Engineer: The binder, an 82-residue minibinder, lies across a mostly helical face of a MerR family transcriptional regulator from Betaproteobacteria, one of a family of DNA-binding proteins that control transcription. That face combines a nonpolar patch with a cluster of arginines. These are the sequences we start from.
Target sequence: MGEQVFNITELAQEFDITTRAIRFYEDQGLLEPERAGQRRIYNRRDRVRLMLILRGKRIGLSLQEIRELFALYDAAHDDAPQLQEFIRILARKEQQLLAQMEDIKVVLTEIGQLRGQCEKSLGKRANGHNQAKEL
Starting binder: MSRRRRPHAFFHPFFRLLYSSFPPRSSSVSEEERLEDALIFFEYAVEDEGIDEEEVVKFLADEMGYDEEEIEEVIRRYEASQ

Folding the sequences together gives this model.
């Protein structure tokens, strides 16, 4: 078992992304596949990193932030400056998410007001046709 | 203690941020995707890092927020792929 490897096409298909995206992540220093001649060889560690890149992007982390998190894991230590940097990253994301929540609340309120106005207009039109609609 | 040289690097809060974050599971993440991610992680942790399956199970439960049924499914899939 020991050595499972993947080519770039297999990984792209597994995660439903393009091979171009995977090469871009390598260029950004997020993946370091082995080489067999000109071909890139990805192992299970590379597959986990690709998974983490894609999930991090989904929750709004930048590639820079993902790189910083990988550097923390590669250091394998509770270095106080690196933990402080991680705390700062988390605080920024918390504020971003709280702001998104407020934006969603505003939009929901606006949708409710618009729907209410449409219902009033329909009630007025129906009033010319059905007077029992009064609430 | 049979801890590998890098359990902290691999099990650190980055995974918490992605998997057991608030709110509970994003509505865009299917149960199947959640299980597949756990399997990818489990395979790597056991096969490449040599971490005991029990330690990986504990991390999935305690730090990544997987429940018992999800973990049993991950183990079943892992064993089927052997």
């Amino acid at each position: 078992m020991g050595e499972q490897v993947f080519n770039i096409t297999e990984l792209a298909q597994e995660f439903d992304i393009t091979t171009r995206a995977i090469r871009f992540y390598e260029d950004q220093g997020l993946l370091e596949p082995e080489r067999a001649g000109q071909r890139r060889i990805y192992n299970r560690r590379d597959r986990v990193r690709l998974m983490l890149i894609l999930r991090g992007k989904r929750i709004g982390l930048s590639l820079q932030e993902i790189r910083e998190l990988f550097a923390l894991y590669d250091a394998a230590h509770d270095d106080a400056p690196q933990l402080q940097e991680f705390i700062r990253i988390l605080a920024r994301k918390e504020q971003q998410l709280l702001a998104q929540m407020e934006d969603i609340k505003v939009v929901l309120t606006e949708i409710g007001q618009l729907r209410g106005q449409c219902e009033k207009s329909l009630g007025k039109r129906a009033n010319g046709h059905n007077q029992a609609k009064e609430l | 203690m049979s801890r590998r040289r890098r359990p902290h690097a691999f099990f650190h809060p980055f995974f918490r941020l992605l998997y057991s974050s608030f709110p509970p599971r994003s509505s865009s993440v299917s149960e199947e995707e959640r299980l597949e991610d756990a399997l990818i992680f489990f395979e790597y942790a056991v096969e490449d890092e040599g971490i005991d399956e029990e330690e990986v199970v504990k991390f999935l439960a305690d730090e990544m927020g997987y429940d018992e049924e999800e973990i049993e499914e991950v183990i079943r899939r892992y064993e089927a792929s052997q």
Which parts of the binder cover which parts of the surface?

Analyst: Helix 1 of the binder, roughly residues 9 to 19, covers the nonpolar patch, which includes target L52, L69, F70, Y73, F86 and L90. Helix 2, roughly 33 to 49, runs past target R44, R45, R47, R55 and R58 with a row of acidic side chains. All of this is computed: the structures are models, the rankings are predictions, and no binding measurement supports either.

Engineer: The first variant carries H8N, H12K and P13L. What do the old residues do?

Analyst: They sit at the start of helix 1. H8 has no steady contact, H12 touches target Y73 and F86, and P13 touches F86. The variant ranks far better than the starting design, so all three mutations carry forward into the parent. N8 now reaches target D78, K12 has no steady contact, and L13 keeps F86. The binder also shifts in the model, and its F10 gains target L72, Q82 and L83. That fuller nonpolar contact probably helps, but the three mutations can't be separated.

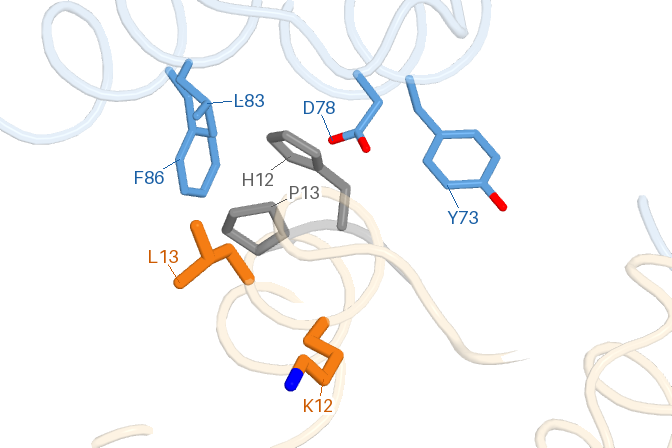
Close-up of H12K and P13L near target Y73, D78, L83 and F86, with the old side chains gray, the new ones orange and the target's residues blue. The close-ups each come from a single predicted structure, whose polar contacts are dashed; the text follows the consensus of the predictions, so the two can differ.

Engineer: Next, F14I on its own, in the middle of helix 1.

Analyst: In the parent, F14 lies against target L52, L69, F70 and Y73. The predicted effect of replacing it is strongly negative, and the parent stays. I14 keeps only L69, and the neighboring F10 loses L72 and Y73. Isoleucine is smaller and not aromatic, so it likely fills this patch poorly.

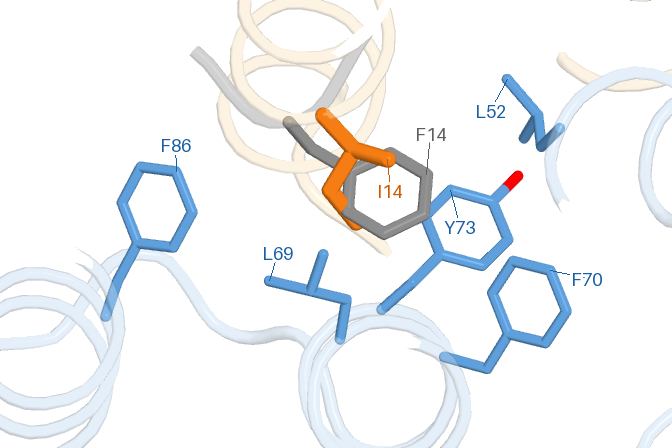
Close-up of F14I with target L52, L69, F70, Y73 and F86.

Engineer: On helix 2, consider E36R.

Analyst: E36 sits close to the target's E14, so two negative charges face each other. With arginine there, the variant ranks better and becomes the parent. The R36 side chain hydrogen-bonds to the backbone of target E14 and also contacts target F15. Swapping a like charge for an opposite one is the likely reason, and since this is a single mutation, the gain belongs to it. It comes even though the binder's E33 loses its salt bridge with target R55.

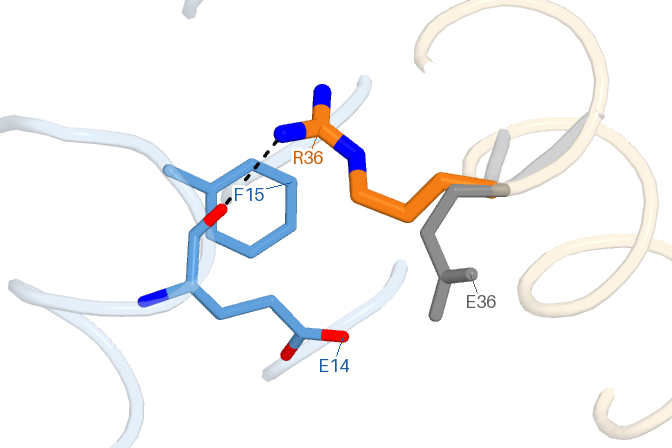
Close-up of E36R with target E14 and F15.

Engineer: Now three together: F10I, L18M and V29I.

Analyst: F10 spans target L72, Y73, D78, Q82 and F86. L18 sits against L52, L69 and F70, while V29, in the loop before helix 2, only grazes R58. This variant ranks worse, and the parent is kept. I10 holds Y73, Q82 and L83 but gives up L72 and F86. M18 keeps L52 and adds L61 while losing L69 and F70, and I29 makes firmer contact with R58. The smaller side chain at 10 may cost nonpolar cover, though the trial doesn't isolate it.

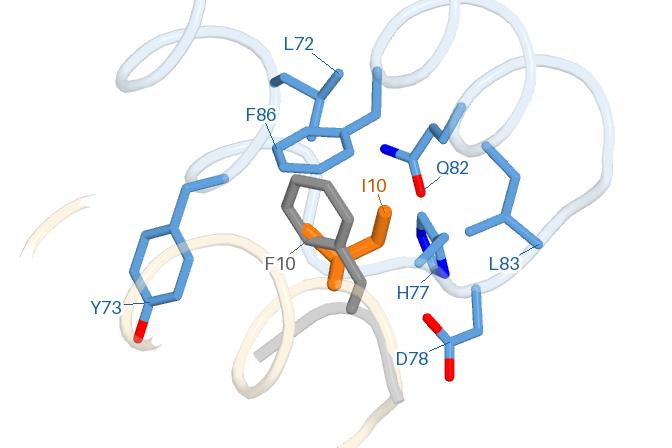
Close-up of F10I with target L72, Y73, H77, D78, Q82, L83 and F86.

Engineer: What about L18M with S21E and V74A?

Analyst: L18 again covers target L52, L69 and F70. S21, in the loop after helix 1, and V74, on helix 4, have no steady contact with the target. The predicted effect is negative, so the parent doesn't change. M18 once more trades L69 and F70 for L61, while E21 and A74 still touch nothing steadily. The lost contacts at 18 are a plausible cause, but the other two mutations could matter in ways the contacts don't show.

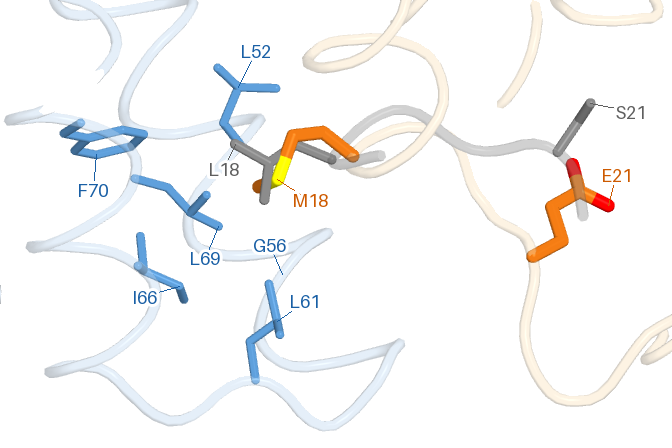
Close-up of L18M and S21E with target L52, G56, L61, I66, L69 and F70.

Engineer: And a reshuffle of helix 1: F10L, F14I and L18F?

Analyst: These are the three residues that cover most of the nonpolar patch: F10 over target L72, Y73 and F86, F14 over L52, L69, F70 and Y73, and L18 over L52, L69 and F70. The variant ranks worse than the parent, which stays. L10 keeps L72 and F86, I14 moves to Y73 and F86, and F18 reaches L52, G56, L61, I66 and L69. None of the three now touches F70. A larger side chain at 18 apparently doesn't make up for smaller ones at 10 and 14.

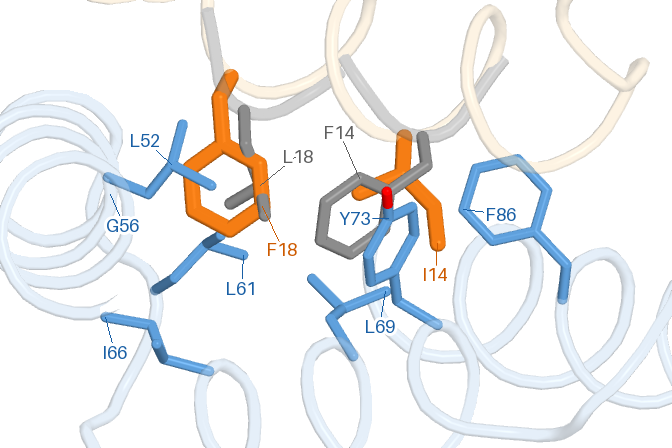
Close-up of L18F and F14I with target L52, G56, L61, I66, L69, Y73 and F86.

Engineer: Then L17E, D37E and I40V.

Analyst: L17, on helix 1, touches target L69, F86 and L90. On helix 2, D37 contacts M51 and forms a salt bridge with R55, and I40 rests against the target's F15, R47, V48 and M51. The variant ranks far worse, and the parent holds. E17 is left grazing I59. E37 keeps its salt bridge and adds one with R58, and V40 loses only target F15. A charge placed against nonpolar residues at 17 is the likeliest problem, but that is an inference from a triple change.

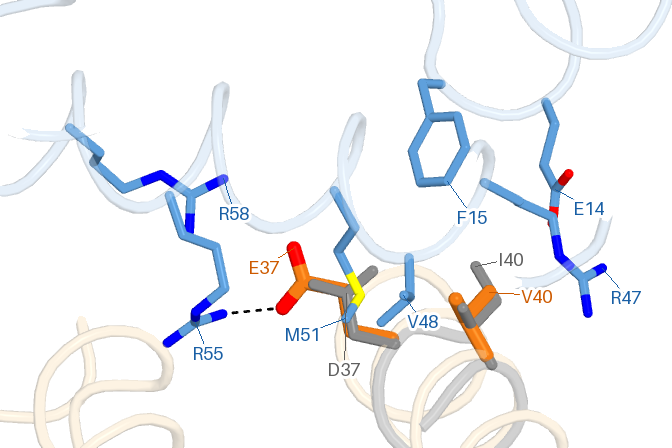
Close-up of I40V and D37E with target E14, F15, R47, V48, M51, R55 and R58.

Engineer: Next, Y19M, S26D and Y44F.

Analyst: Y19, at the end of helix 1, contacts target R55. S26 is in a loop and touches nothing steadily. Y44, on helix 2, lies against R45 and V48 and hydrogen-bonds to Y73. The predicted effect is positive, and all three mutations join the parent. M19 now contacts M51, and its backbone hydrogen-bonds to R55. F44 gives up the hydrogen bond but contacts Y73 directly, along with R45 and V48, and D26 still has no steady contact. The added nonpolar contact may help, but the trial doesn't show which mutation matters.

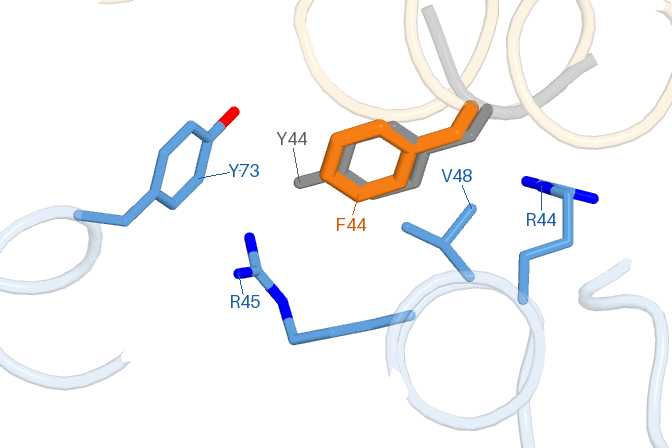
Close-up of Y44F with target R44, R45, V48 and Y73.

Engineer: What happens with F15I, M19F and E47D?

Analyst: The binder's F15 touches target V48, L52 and Y73. M19 contacts M51, with its backbone bonded to R55, and E47 lies against R44. This variant falls far below the parent in the ranking, so nothing carries over. I15 keeps only L52, F19 contacts M51 and R55, and D47 just grazes R44. F14 also loses L52 and Y73 without being mutated. Loss of aromatic bulk at 15 could explain much of this, though the mutations came together.

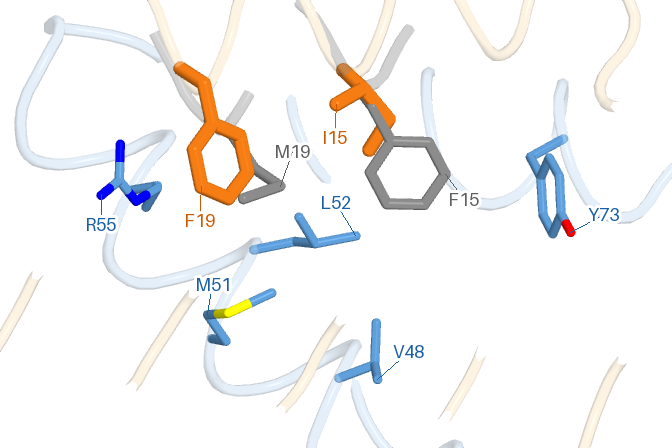
Close-up of M19F and F15I with target V48, M51, L52, R55 and Y73.

Engineer: Helix 2 again, with E33F, E43D and E49D.

Analyst: Each glutamate pairs with an arginine: E33 with target R58, E43 with R47, and E49 with R45. E49 also hydrogen-bonds to Y73. The variant ranks worse, and the parent remains. F33 has no steady contact. D43 keeps R47 and adds R44, while D49 keeps Y73 but loses the R45 salt bridge. Fewer charge pairs with the arginines may be the reason, without pointing to one position.

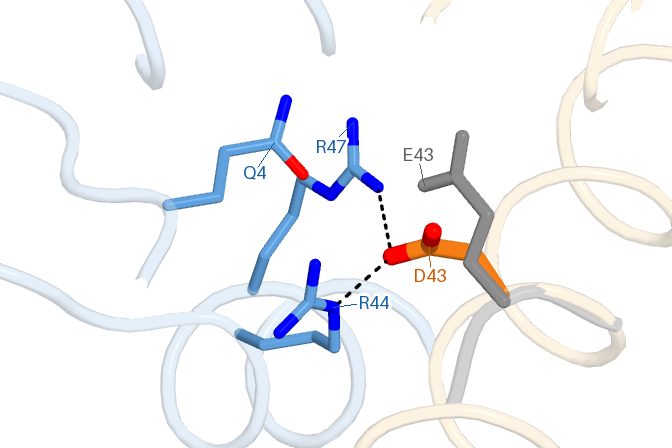
Close-up of E43D with target Q4, R44 and R47.

Engineer: E33K alone reverses a charge. How does it do?

Analyst: E33 forms the salt bridge with target R58. The ranking is about level with the parent, which is retained. K33 makes no steady contact, and V29 lets go of R58. Elsewhere, M19 gains contact with R55 and P23 with R58, which may offset the loss. On this prediction, the R58 salt bridge seems dispensable.

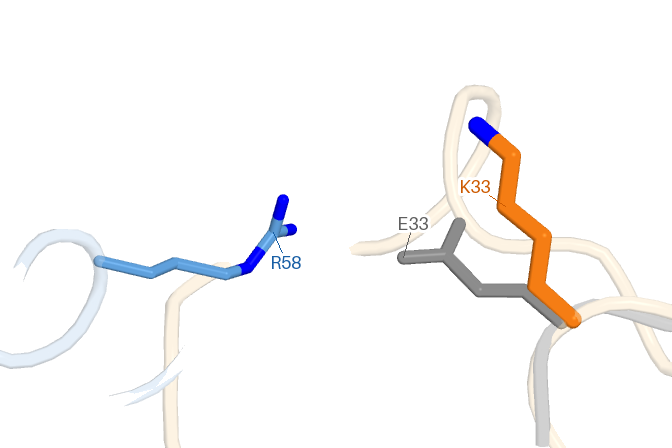
Close-up of E33K with target R58.

Engineer: Now F14I, F15A and F44Y in one variant.

Analyst: F14 covers target L52, L69, F70 and Y73, F15 covers V48, L52 and Y73, and F44 covers R45, V48 and Y73. The predicted effect is negative, and the parent stays in place. I14 is reduced to L69, and A15 has no steady contact. Y44 touches R44, R45 and V48 and hydrogen-bonds to Y73. Two aromatic side chains have left the nonpolar patch, which likely weakens the modelled packing.

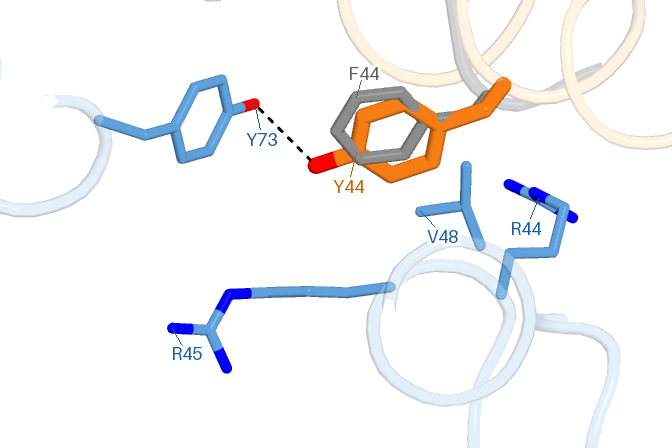
Close-up of F44Y with target R44, R45, V48 and Y73.

Engineer: What of E33D, D37E and E49L?

Analyst: E33 pairs with target R58, and D37 with R55 while touching M51. E49 pairs with R45 and hydrogen-bonds to Y73. The variant ranks far worse, leaving the parent as it was. D33 reaches nothing steadily, E37 keeps both its partners, and L49 only brushes Y73. Leucine can't replace a charge pair, so position 49 is a reasonable suspect, but not an isolated one.

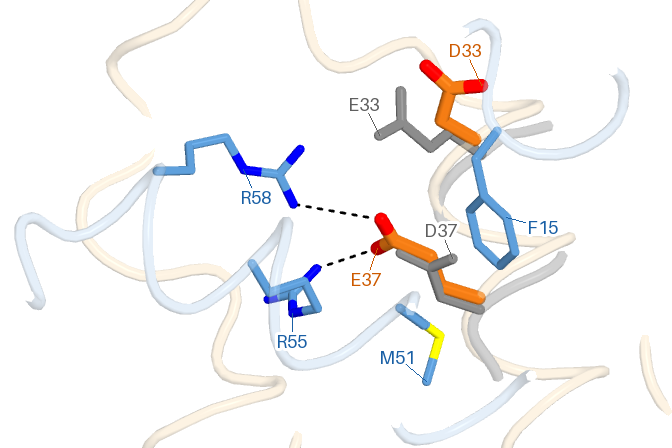
Close-up of D37E and E33D with target F15, M51, R55 and R58.

Engineer: L18A, E33D and F44Y?

Analyst: L18 now lies against target L52 and L69, E33 pairs with R58, and F44 touches R45, V48 and Y73. A strongly negative effect is predicted, and the parent is unchanged. A18 only skims L52, R55, G56 and I59, and D33 makes no steady contact. Y44 keeps R45 and V48 and hydrogen-bonds to Y73. Alanine probably leaves too little side chain to cover the patch, though E33D and F44Y came with it.

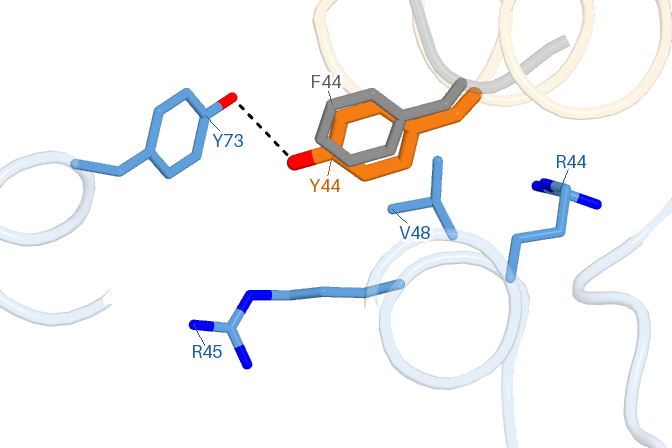
Close-up of F44Y with target R44, R45, V48 and Y73.

Engineer: E47A, by itself?

Analyst: E47 lies against target R44 near the end of helix 2. The variant ranks about even with the parent, so the parent stands. A47 still touches R44, and E33 gains a salt bridge with R55, while M19 and S20 lose their backbone hydrogen bonds to R55. The charge at 47 appears to matter little here.

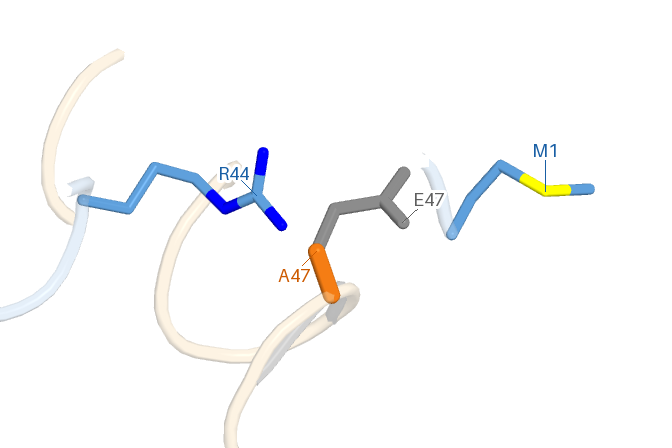
Close-up of E47A with target M1 and R44.

Engineer: Three larger side chains next: A9H, E33Y and E49W.

Analyst: A9, at the start of helix 1, grazes target D79 and L83. E33 pairs with R58, and E49 pairs with R45 and hydrogen-bonds to Y73. In the predictions this ranks far worse, and the parent is kept. H9 makes firmer contact with L83, Y33 only skims D16, and W49 lies against Y73. Two acidic partners for arginines are gone, and the added aromatic contact doesn't appear to compensate.

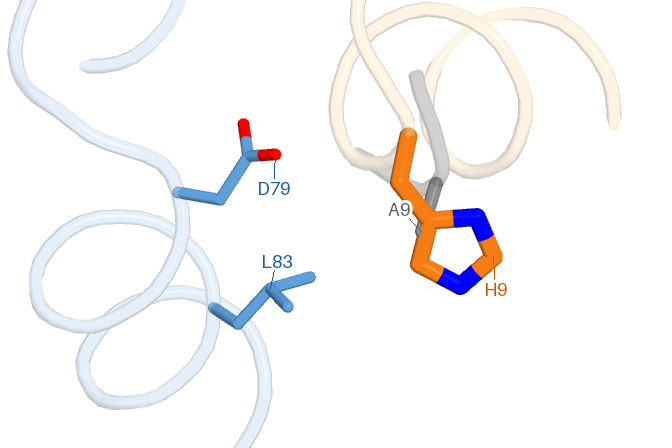
Close-up of A9H with target D79 and L83.

Engineer: And F44Y as a single mutation?

Analyst: F44 touches target R45, V48 and Y73. No real change is predicted, and the parent keeps F44. Y44 holds R45 and V48 and swaps its contact with Y73 for a hydrogen bond. Both side chains are aromatic and similar in size, which may be why they rank alike.

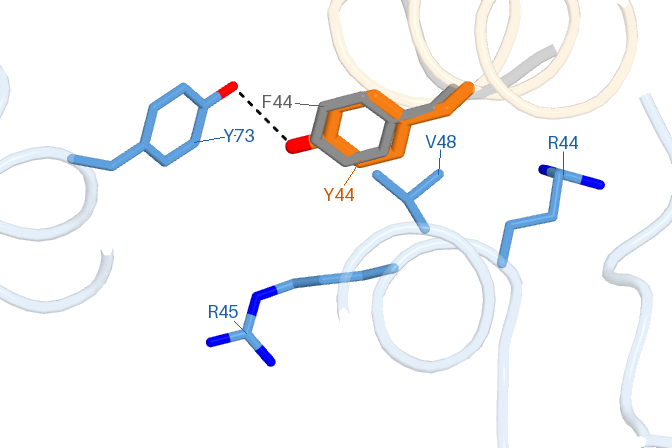
Close-up of F44Y with target R44, R45, V48 and Y73.

Engineer: Consider F14M, V29I and F44L.

Analyst: F14 covers target L52, L69, F70 and Y73, V29 touches R58, and F44 touches R45, V48 and Y73. The variant ranks far worse, so the parent remains. M14 keeps only Y73, I29 still has R58, and L44 is left with V48. Losing aromatic side chains at 14 and 44 is the likely cause, though their shares can't be told apart.

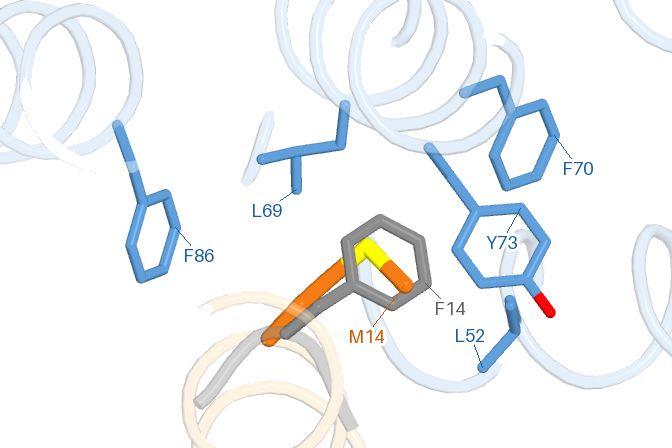
Close-up of F14M with target L52, L69, F70, Y73 and F86.

Engineer: What about E43L?

Analyst: E43 forms a salt bridge with target R47. The result is roughly a tie, and the parent isn't replaced. L43 just grazes R44 and R47, while F22 gains I59. The R47 salt bridge seems to add little on its own, perhaps because other acidic residues remain nearby.

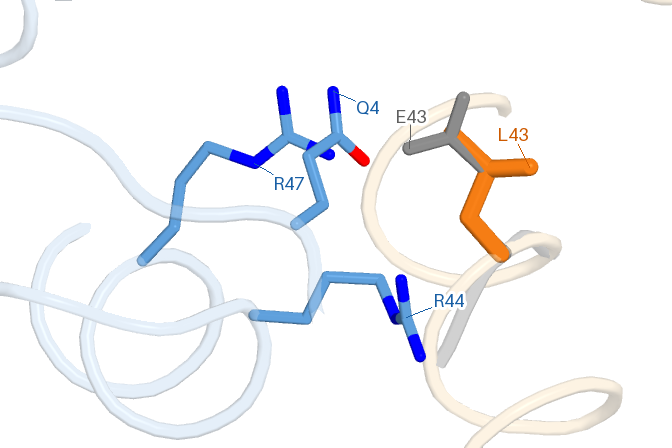
Close-up of E43L with target Q4, R44 and R47.

Engineer: Where does that leave the design?

Analyst: The best design is the parent as it now stands: the starting binder plus H8N, H12K, P13L, Y19M, S26D, E36R and Y44F. It ranks far better than the start, and its interface is modelled with confidence.
Best design: MSRRRRPNAFFKLFFRLLMSSFPPRDSSVSEEERLRDALIFFEFAVEDEGIDEEEVVKFLADEMGYDEEEIEEVIRRYEASQ

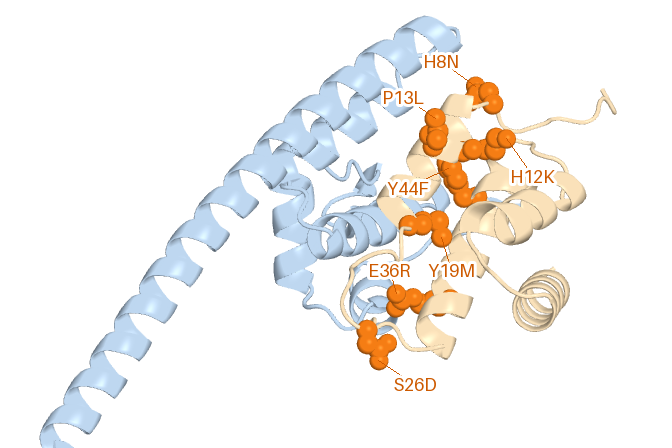
The whole complex, with the target pale blue, the binder pale orange and the side chains that differ from the start shown as orange spheres.

Engineer: So what does this target want from a binder?

Analyst: The predictions favor a helix that presents large nonpolar side chains to the patch around target L52, L69, F70, Y73 and F86. Position 14 is the clearest case: it wants phenylalanine, since isoleucine alone ranks far worse, and every variant that replaces F14 loses ground. Phenylalanine at 10 and 15 and leucine at 17 and 18 also look favored. Each replacement there came in a variant that ranked lower, but always alongside other mutations. Avoid trimming these residues or putting a charge at 17.

On helix 2, position 36 wants a positive side chain near the target's E14, and a negative one there is best avoided. Position 44 accepts phenylalanine or tyrosine about equally, while leucine is doubtful. Acidic residues suit the arginine cluster in general, but not every one is needed: E33K, E43L and E47A each rank about level with the parent. Keep E49, because all three variants that change it rank lower, though none tests it alone. D37 and I40 are also safer left as they are, with the same doubt. Overall, the predictions favor filling the nonpolar patch first, then matching charge where the target offers a partner.